# Designing a minibinder for a Bacteroidota FAD-binding protein

A helical tyrosine with a lysine one turn away marks one side of this site on a FAD-binding domain-containing protein from Bacteroidota. A leucine and several proline-bearing loops lie nearby.

Target sequence: MKKIVIAGGGIAGLATARILQNQGYDIKLIEKQPEWQISGTGLYLPSNGVVALDKIGLATTAREKGFIIDYRNIKNAKGEAILDLDLEKIWGREKPCLGIKRNVLHDILIDGLNTIDISFNTTIKSLKANPNSVAIELSNGSKEECDLVIGADGLYSKTRNLILGDIPLRKVTAQVCRFIIKKPRDINSWTLFISTVGQFLIIPIDKDSAYCYVNRKTKGFKTFDKKQYMEPFKKFASPVPEILNDWNPNDAYWNDLEELPKLPIMGSGRVVLIGDAAHGMPPFMAQGGALALEDAVVLSGLLKNEDWSTMAYTFSKNRSNRIDWTRARNQKREKLSKLPYWIAKLGLKKVGEKNWTEDYRPLAETPNW

Starting 73-residue minibinder: MIKEILKKELFSFFYYLDFKGLKEIEKVGDFSLYKYKDFYFAFNKNGEIIYVYFNRSEEDFLDLMVELLKRRK

Backbone model:
Amino acid sequence: MKKIVIAGGGIAGLATARILQNQGYDIKLIEKQPEWQISGTGLYLPSNGVVALDKIGLATTAREKGFIIDYRNIKNAKGEAILDLDLEKIWGREKPCLGIKRNVLHDILIDGLNTIDISFNTTIKSLKANPNSVAIELSNGSKEECDLVIGADGLYSKTRNLILGDIPLRKVTAQVCRFIIKKPRDINSWTLFISTVGQFLIIPIDKDSAYCYVNRKTKGFKTFDKKQYMEPFKKFASPVPEILNDWNPNDAYWNDLEELPKLPIMGSGRVVLIGDAAHGMPPFMAQGGALALEDAVVLSGLLKNEDWSTMAYTFSKNRSNRIDWTRARNQKREKLSKLPYWIAKLGLKKVGEKNWTEDYRPLAETPNW
Amino acid sequence: MIKEILKKELFSFFYYLDFKGLKEIEKVGDFSLYKYKDFYFAFNKNGEIIYVYFNRSEEDFLDLMVELLKRRK
Repeated sequence: MKKIVIAGGGIAGLATARILQNQGYDIKLIEKQPEWQISGTGLYLPSNGVVALDKIGLATTAREKGFIIDYRNIKNAKGEAILDLDLEKIWGREKPCLGIKRNVLHDILIDGLNTIDISFNTTIKSLKANPNSVAIELSNGSKEECDLVIGADGLYSKTRNLILGDIPLRKVTAQVCRFIIKKPRDINSWTLFISTVGQFLIIPIDKDSAYCYVNRKTKGFKTFDKKQYMEPFKKFASPVPEILNDWNPNDAYWNDLEELPKLPIMGSGRVVLIGDAAHGMPPFMAQGGALALEDAVVLSGLLKNEDWSTMAYTFSKNRSNRIDWTRARNQKREKLSKLPYWIAKLGLKKVGEKNWTEDYRPLAETPNW
Repeated sequence: MIKEILKKELFSFFYYLDFKGLKEIEKVGDFSLYKYKDFYFAFNKNGEIIYVYFNRSEEDFLDLMVELLKRRK
């Protein structure tokens, strides 16, 4: 029986464990934290991520617990429509885009794990490749040999560091605030307010809740004042002021955005990196979760039919075109996000739908799984 | 030909690559083997990166590549 160690209990690692648990492998999942993390954020899952969930057998459950997203509604600060994008035009109607609480998706994945050895408070301390296996030392002192290591340990992956060295992340000049609130009655799809001060995004994630993602065009706001950050948005059209009347800034998630440069290979031999560990990027294309789910499905298929001694190469060759496309379009959108408001508004009105369609059309195609 | 492929594939990984520091070690079957700083790279005949090894001995890398060649036969 071949043994697989999965490092990381996030969406990528859990999805992979969920697929592999019934395929005749001895699977150990390790998680750095002492327990499963409870997230106070949401997730917008484009249609290709829902397709991957369907391959895992979880699309129906996720759809029942989430919110179907049919449109992108882009408005100015006064609430006047700039562009309404019909997502069916790109993705079709079979697997619509989904808003969902991140912890709900996490729980759906956990609930079906039956045959997995799970170790909390545990990381990989060292890795050594042998001709036919991987020798690992865990942070708890355990020494093990396995047939494959899957690094699903996020943007700051220890697994990646051990096999590829310290790779500096590219810092994106954006400070973001993310939180969950009671869903406003009039918000029924992905809704973005744009202005000279920044962007306020509201995504329904179930019938009662919405996920807010806020960024500012900041030039000297490195020392962050939480109250002052949101003041300009209080003048926006409904429901933004009402949201900000009820929110708690101490419950919000505050972070800078960072991007992992393209790796020469997503792993090394019997050590495979997936999700953010392999290709973490800012959410301008909203593809982080979707690509992580696709990685899990693709890798599970490759493990059935391909040589494990070169699995990192085989996985990388399968995935690189799609990930490279997404990275390039993500970087394009990052540059566009820096444009002055008036130019951005005009561009959205004139060519917004065309540009959105061209960016996502290749991702609407089925991955090679 | 390998150096031009390496320039494209490795430039973004290292931000800039000093090709004077890139040294060919030897060829194992149809694998072309290179060293750059603490990294070892194995390329197939098509110029694709098959393996990247970090901070490991050259002997261990060569032994692994020989074993990989045997397994493909």

Every structure and binding outcome here is computed, not measured. Each mutant is made from, and compared with, the best design so far, called the template. Residues belong to the binder unless labelled as the target's.

## The two main helices and the fourth strand

Is F13M with E48L predicted to harm or help the complex? F13, in the first helix, rests on target I167, L263 and P264. Loop residue E48 hydrogen-bonds to target Y313 and forms a salt bridge with target K317.

It is very harmful, and the template stays. No reliable binding arrangement emerges. Losing the ring, the charge or both could be responsible.

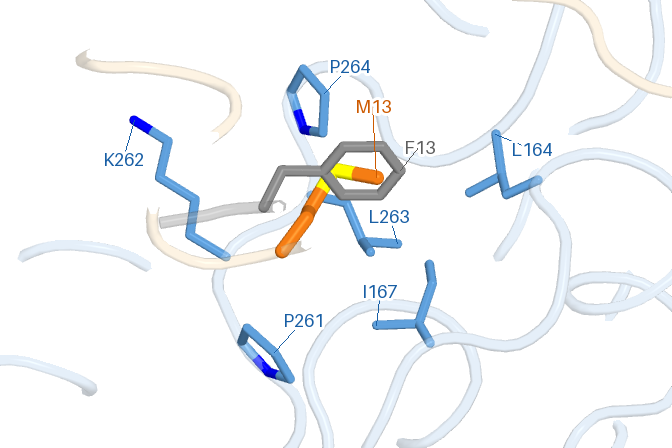
F13M near target I167, L263 and P264, with the old side chain gray, the new one orange and target residues blue. Each close-up shows one of several predicted models, with close polar atoms joined by dashes; the text counts only contacts that most of the models share.

What verdict would you predict for E9V with E67P? E9, in the first helix, grazes target K262, while E67, in the second, lies against target P131.

Favourable: predicted binding goes up, and this becomes the template. Neither new residue keeps a steady contact, but R72 now forms a salt bridge with target D307 and a hydrogen bond with target T310. Proline may reshape the helix end to allow this.

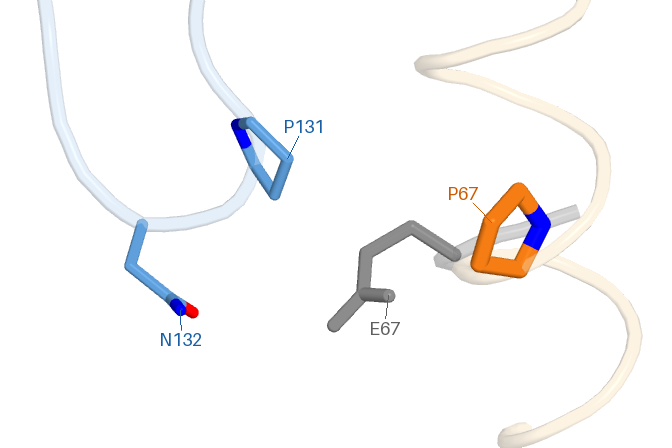
E67P beside target P131 and N132.

Is predicted binding lower or higher after Y51L, F54V and R56K? On the fourth strand, Y51 meets target S268 and G269, and F54 covers target I163, L164 and G165. Loop residue R56 hydrogen-bonds to the backbone of target L127.

Much lower, so the template stands. The binder has no dependable placement. Removing both rings plausibly strips away packing surface, though no single substitution can be blamed.

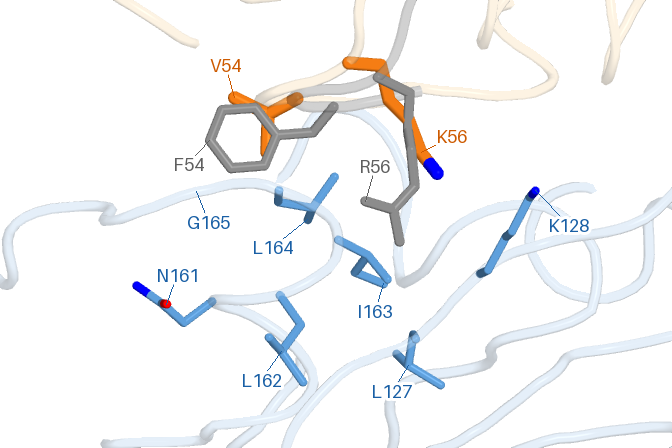
F54V and R56K near target L127, K128 and I163 to G165.

Does P67E improve the modelled fit with the target? P67 has no steady contact.

No, predicted binding worsens, and proline stays. Glutamate touches target P131 again, while L64 leaves target N130 and R71 approaches the similarly charged target R270. This isolated reversal supports a role for proline, perhaps in positioning its neighbours.

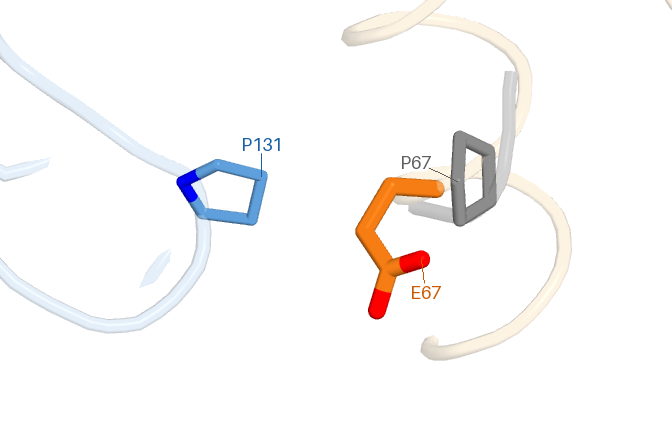
P67E next to target P131.

## The strands and their neighbouring loops

Is I50N expected to harm or help? I50, on the fourth strand, sits against target Y313.

It is very harmful, and isoleucine is retained. Asparagine still touches the ring and adds a hydrogen bond to target T310, but Y51 loses target S268 and F54 loses target I163. A polar amide probably makes a poor replacement for hydrophobic packing here.

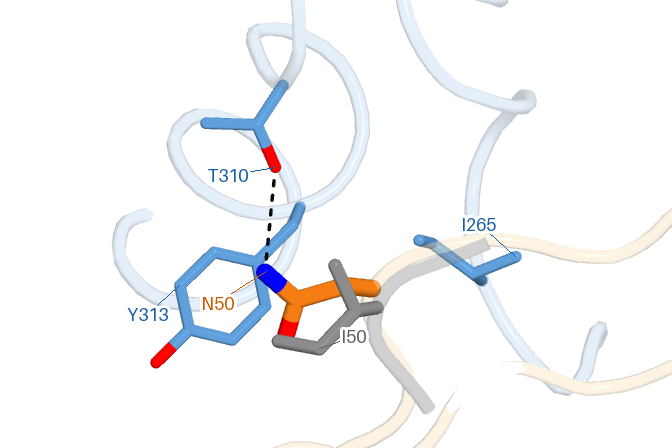
I50N among target I265, T310 and Y313.

How would you expect V52Q with L64N to fare? V52 touches target L164 and I265 and makes a backbone hydrogen bond with target S268. L64, in the second helix, lies along target A129, N130 and P131.

Unfavourably: predicted binding falls, and the template stays. Q52 adds hydrogen bonds to the backbone of target I265 and G267, while N64 keeps only target P131. The new bonds may not repay the cost of burying polar groups and losing leucine's packing.

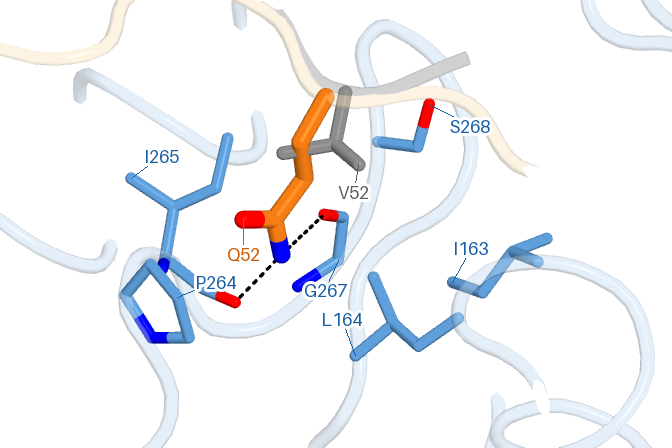
V52Q near target L164, P264, I265, G267 and S268.

Is modelled binding lower or higher after K37R and F39Y? Loop residue K37 has no lasting contact, and F39, on the third strand, leans on target L164.

Higher, and both substitutions enter the template. Y39 keeps the packing and hydrogen-bonds to the backbone of target L164, while R37 stays clear of the target. The added hydroxyl is the likelier cause, though it is not tested alone.

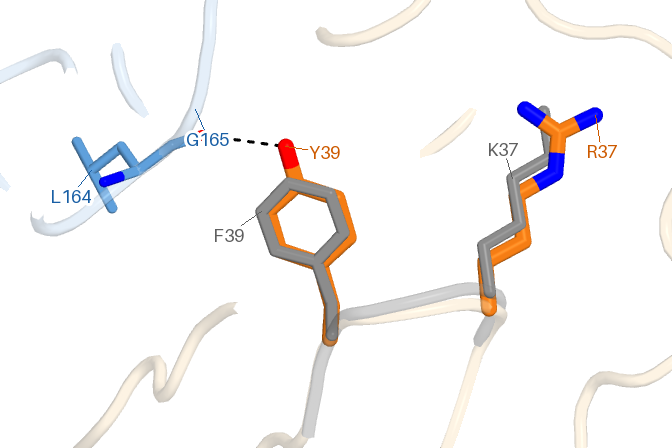
F39Y and K37R, with target L164 and G165.

Do N46D, F54Y and R56H improve predicted complementarity? Loop residue N46 makes no steady contact, F54 covers target I163 to G165, and R56 presses against target K128, another positive residue.

Yes, predicted binding improves, and all three are carried forward. D46 remains out of contact, and Y54 preserves the packing. H56 touches target K128 and hydrogen-bonds to the backbone of target L127, while D60 gains a salt bridge with that lysine. Replacing arginine with mostly neutral histidine may relieve repulsion.

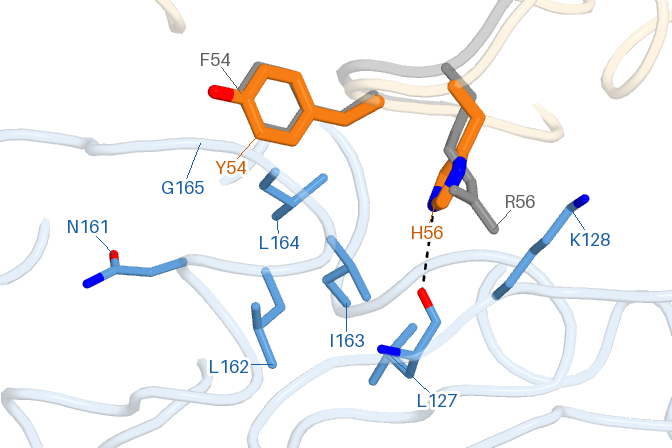
F54Y and R56H beside target L127, K128 and I163 to G165.

## The second helix and the strand beside it

Should Y54F with L68D harm or help the modelled complex? Y54 spans target I163 to G165, and L68, in the second helix, rests on target S309 and T310.

It is very harmful, and the template is kept. F54 loses target I163, and D68 contacts target P131 in place of leucine's partners. Earlier templates tolerate F54, so suspicion falls mainly on putting a charge where leucine packs.

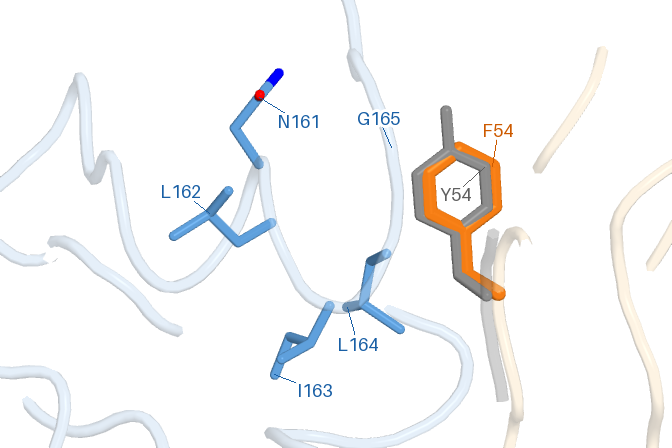
Y54F near target I163, L164 and G165.

What is your forecast for E48D, I49A and L64I? E48 bonds with target Y313 and K317, I49 brushes target P264, I265 and Y313, and L64 touches target N130.

Strongly unfavourable: predicted binding drops, and none is kept. D48 retains both partners, A49 meets target I265, and I64 shifts to target A129. H56 and D60 stop packing against target K128. The binder may sit differently, but these contacts do not fully explain so large a loss.

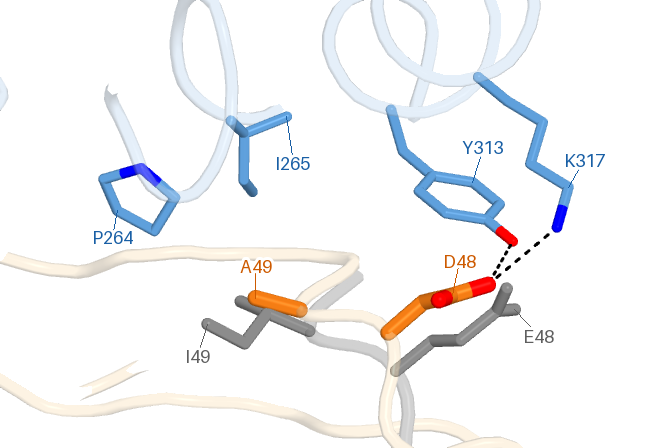
E48D and I49A near target P264, I265, Y313 and K317.

Is predicted binding lower or higher after D60E? D60, in the second helix, nestles against target K128 and forms a salt bridge with it.

Lower, so aspartate stays. E60 holds no steady contact, and L68 loses target T310. The charge is unchanged, which suggests that side-chain length matters.

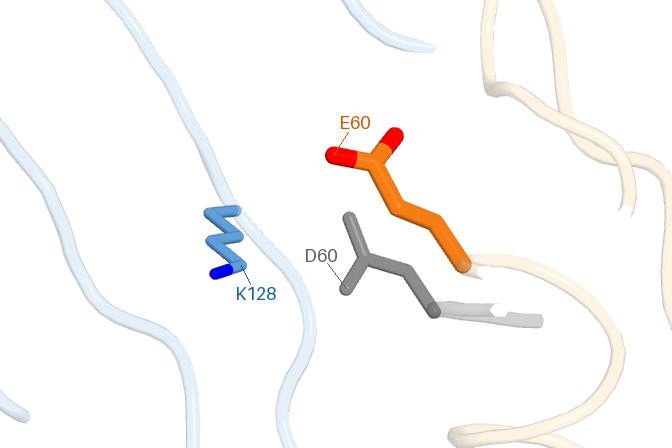
D60E with target K128.

## The hydrophobic patches and their edges

Does V52A improve the modelled fit? V52 touches target L164 and I265, and its backbone bonds to target S268.

No, predicted binding worsens, and valine remains. Alanine preserves the backbone bond but loses the side-chain packing, probably leaving a gap.

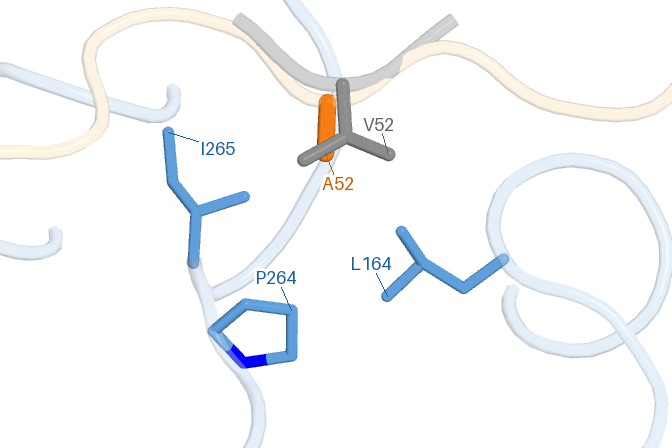
V52A among target L164, P264 and I265.

Is I50V with D60R predicted to harm or help? I50 lies on target Y313, and D60 pairs with target K128.

It is harmful, and the template stands. V50 still reaches the ring, but R60 puts a positive charge near target K128, and H56 no longer packs there. Repulsion is a likely cause, although the smaller valine may contribute.

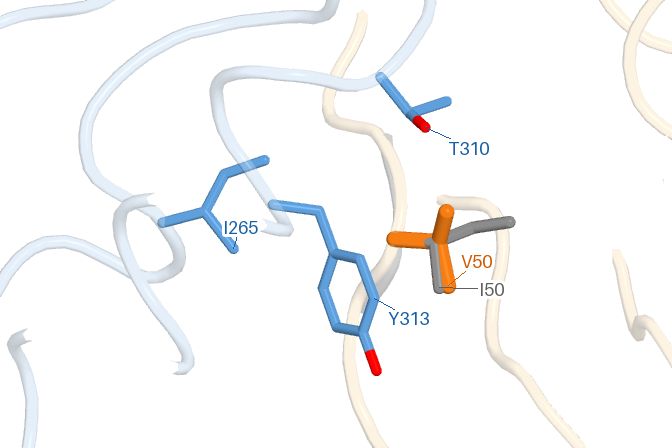
I50V beside target I265, T310 and Y313.

What verdict would you predict for F13Y? F13 now lies along target K262, L263 and P264.

Favourable: predicted binding rises, and this becomes the template. Y13 keeps the same partners, and Y16 gains packing against target I167 and P168. No hydrogen bond from the new hydroxyl to the target appears, so the benefit may come from repositioning nearby residues.

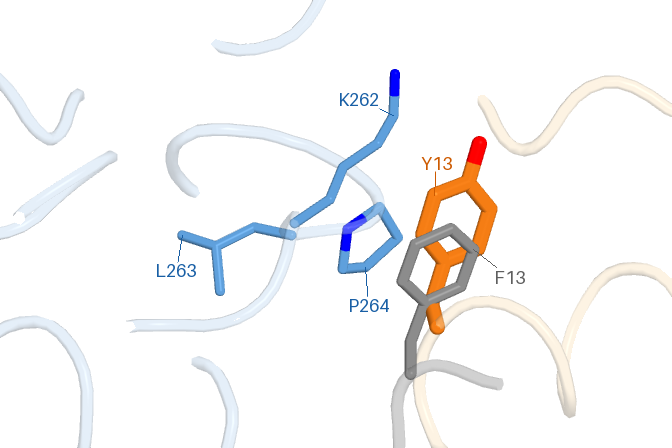
F13Y against target K262, L263 and P264.

## What this target wants

The best design carries E9V, F13Y, K37R, F39Y, N46D, F54Y, R56H and E67P. It is predicted to bind far better than the start, with a confidently modelled interface.

Its sequence: MIKEILKKVLFSYFYYLDFKGLKEIEKVGDFSLYKYRDYYFAFNKDGEIIYVYYNHSEEDFLDLMVPLLKRRK

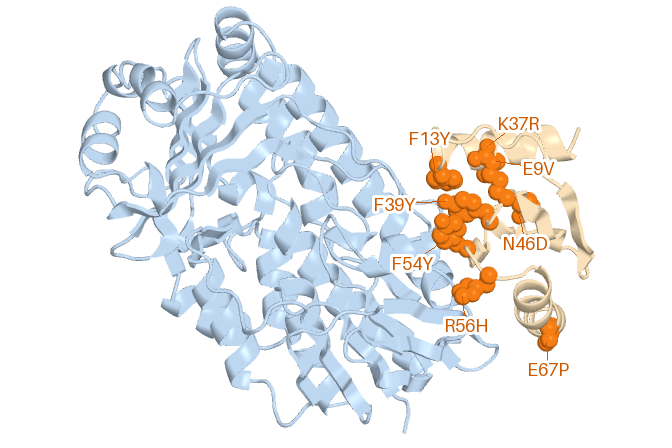
The whole final complex, with the target pale blue, the binder pale orange and side chains that differ from the start as orange spheres.

The predictions favour a hydrophobic strand, with I50 against target Y313 and V52 against target L164. Aromatic rings surround it: Y13 on target K262 to P264, Y51 on target G269, Y54 on target I163 to G165, and Y39 packing and hydrogen-bonding at target L164. On the second helix, they favour leucines at 64 and 68 and proline at 67.

At the edges, the preferred designs pair E48 with target Y313 and K317, and offer target K128 the short acid D60 with H56 alongside. Support for the choices at 39, 48, 51, 54, 56, 64 and 68 is less direct, since these change only in combination.

The predictions argue against amides at 50 or 52, even when they add hydrogen bonds, and against shrinking V52 or lengthening D60. They also caution against removing interface rings, putting a charge at 68, or placing arginine beside target K128.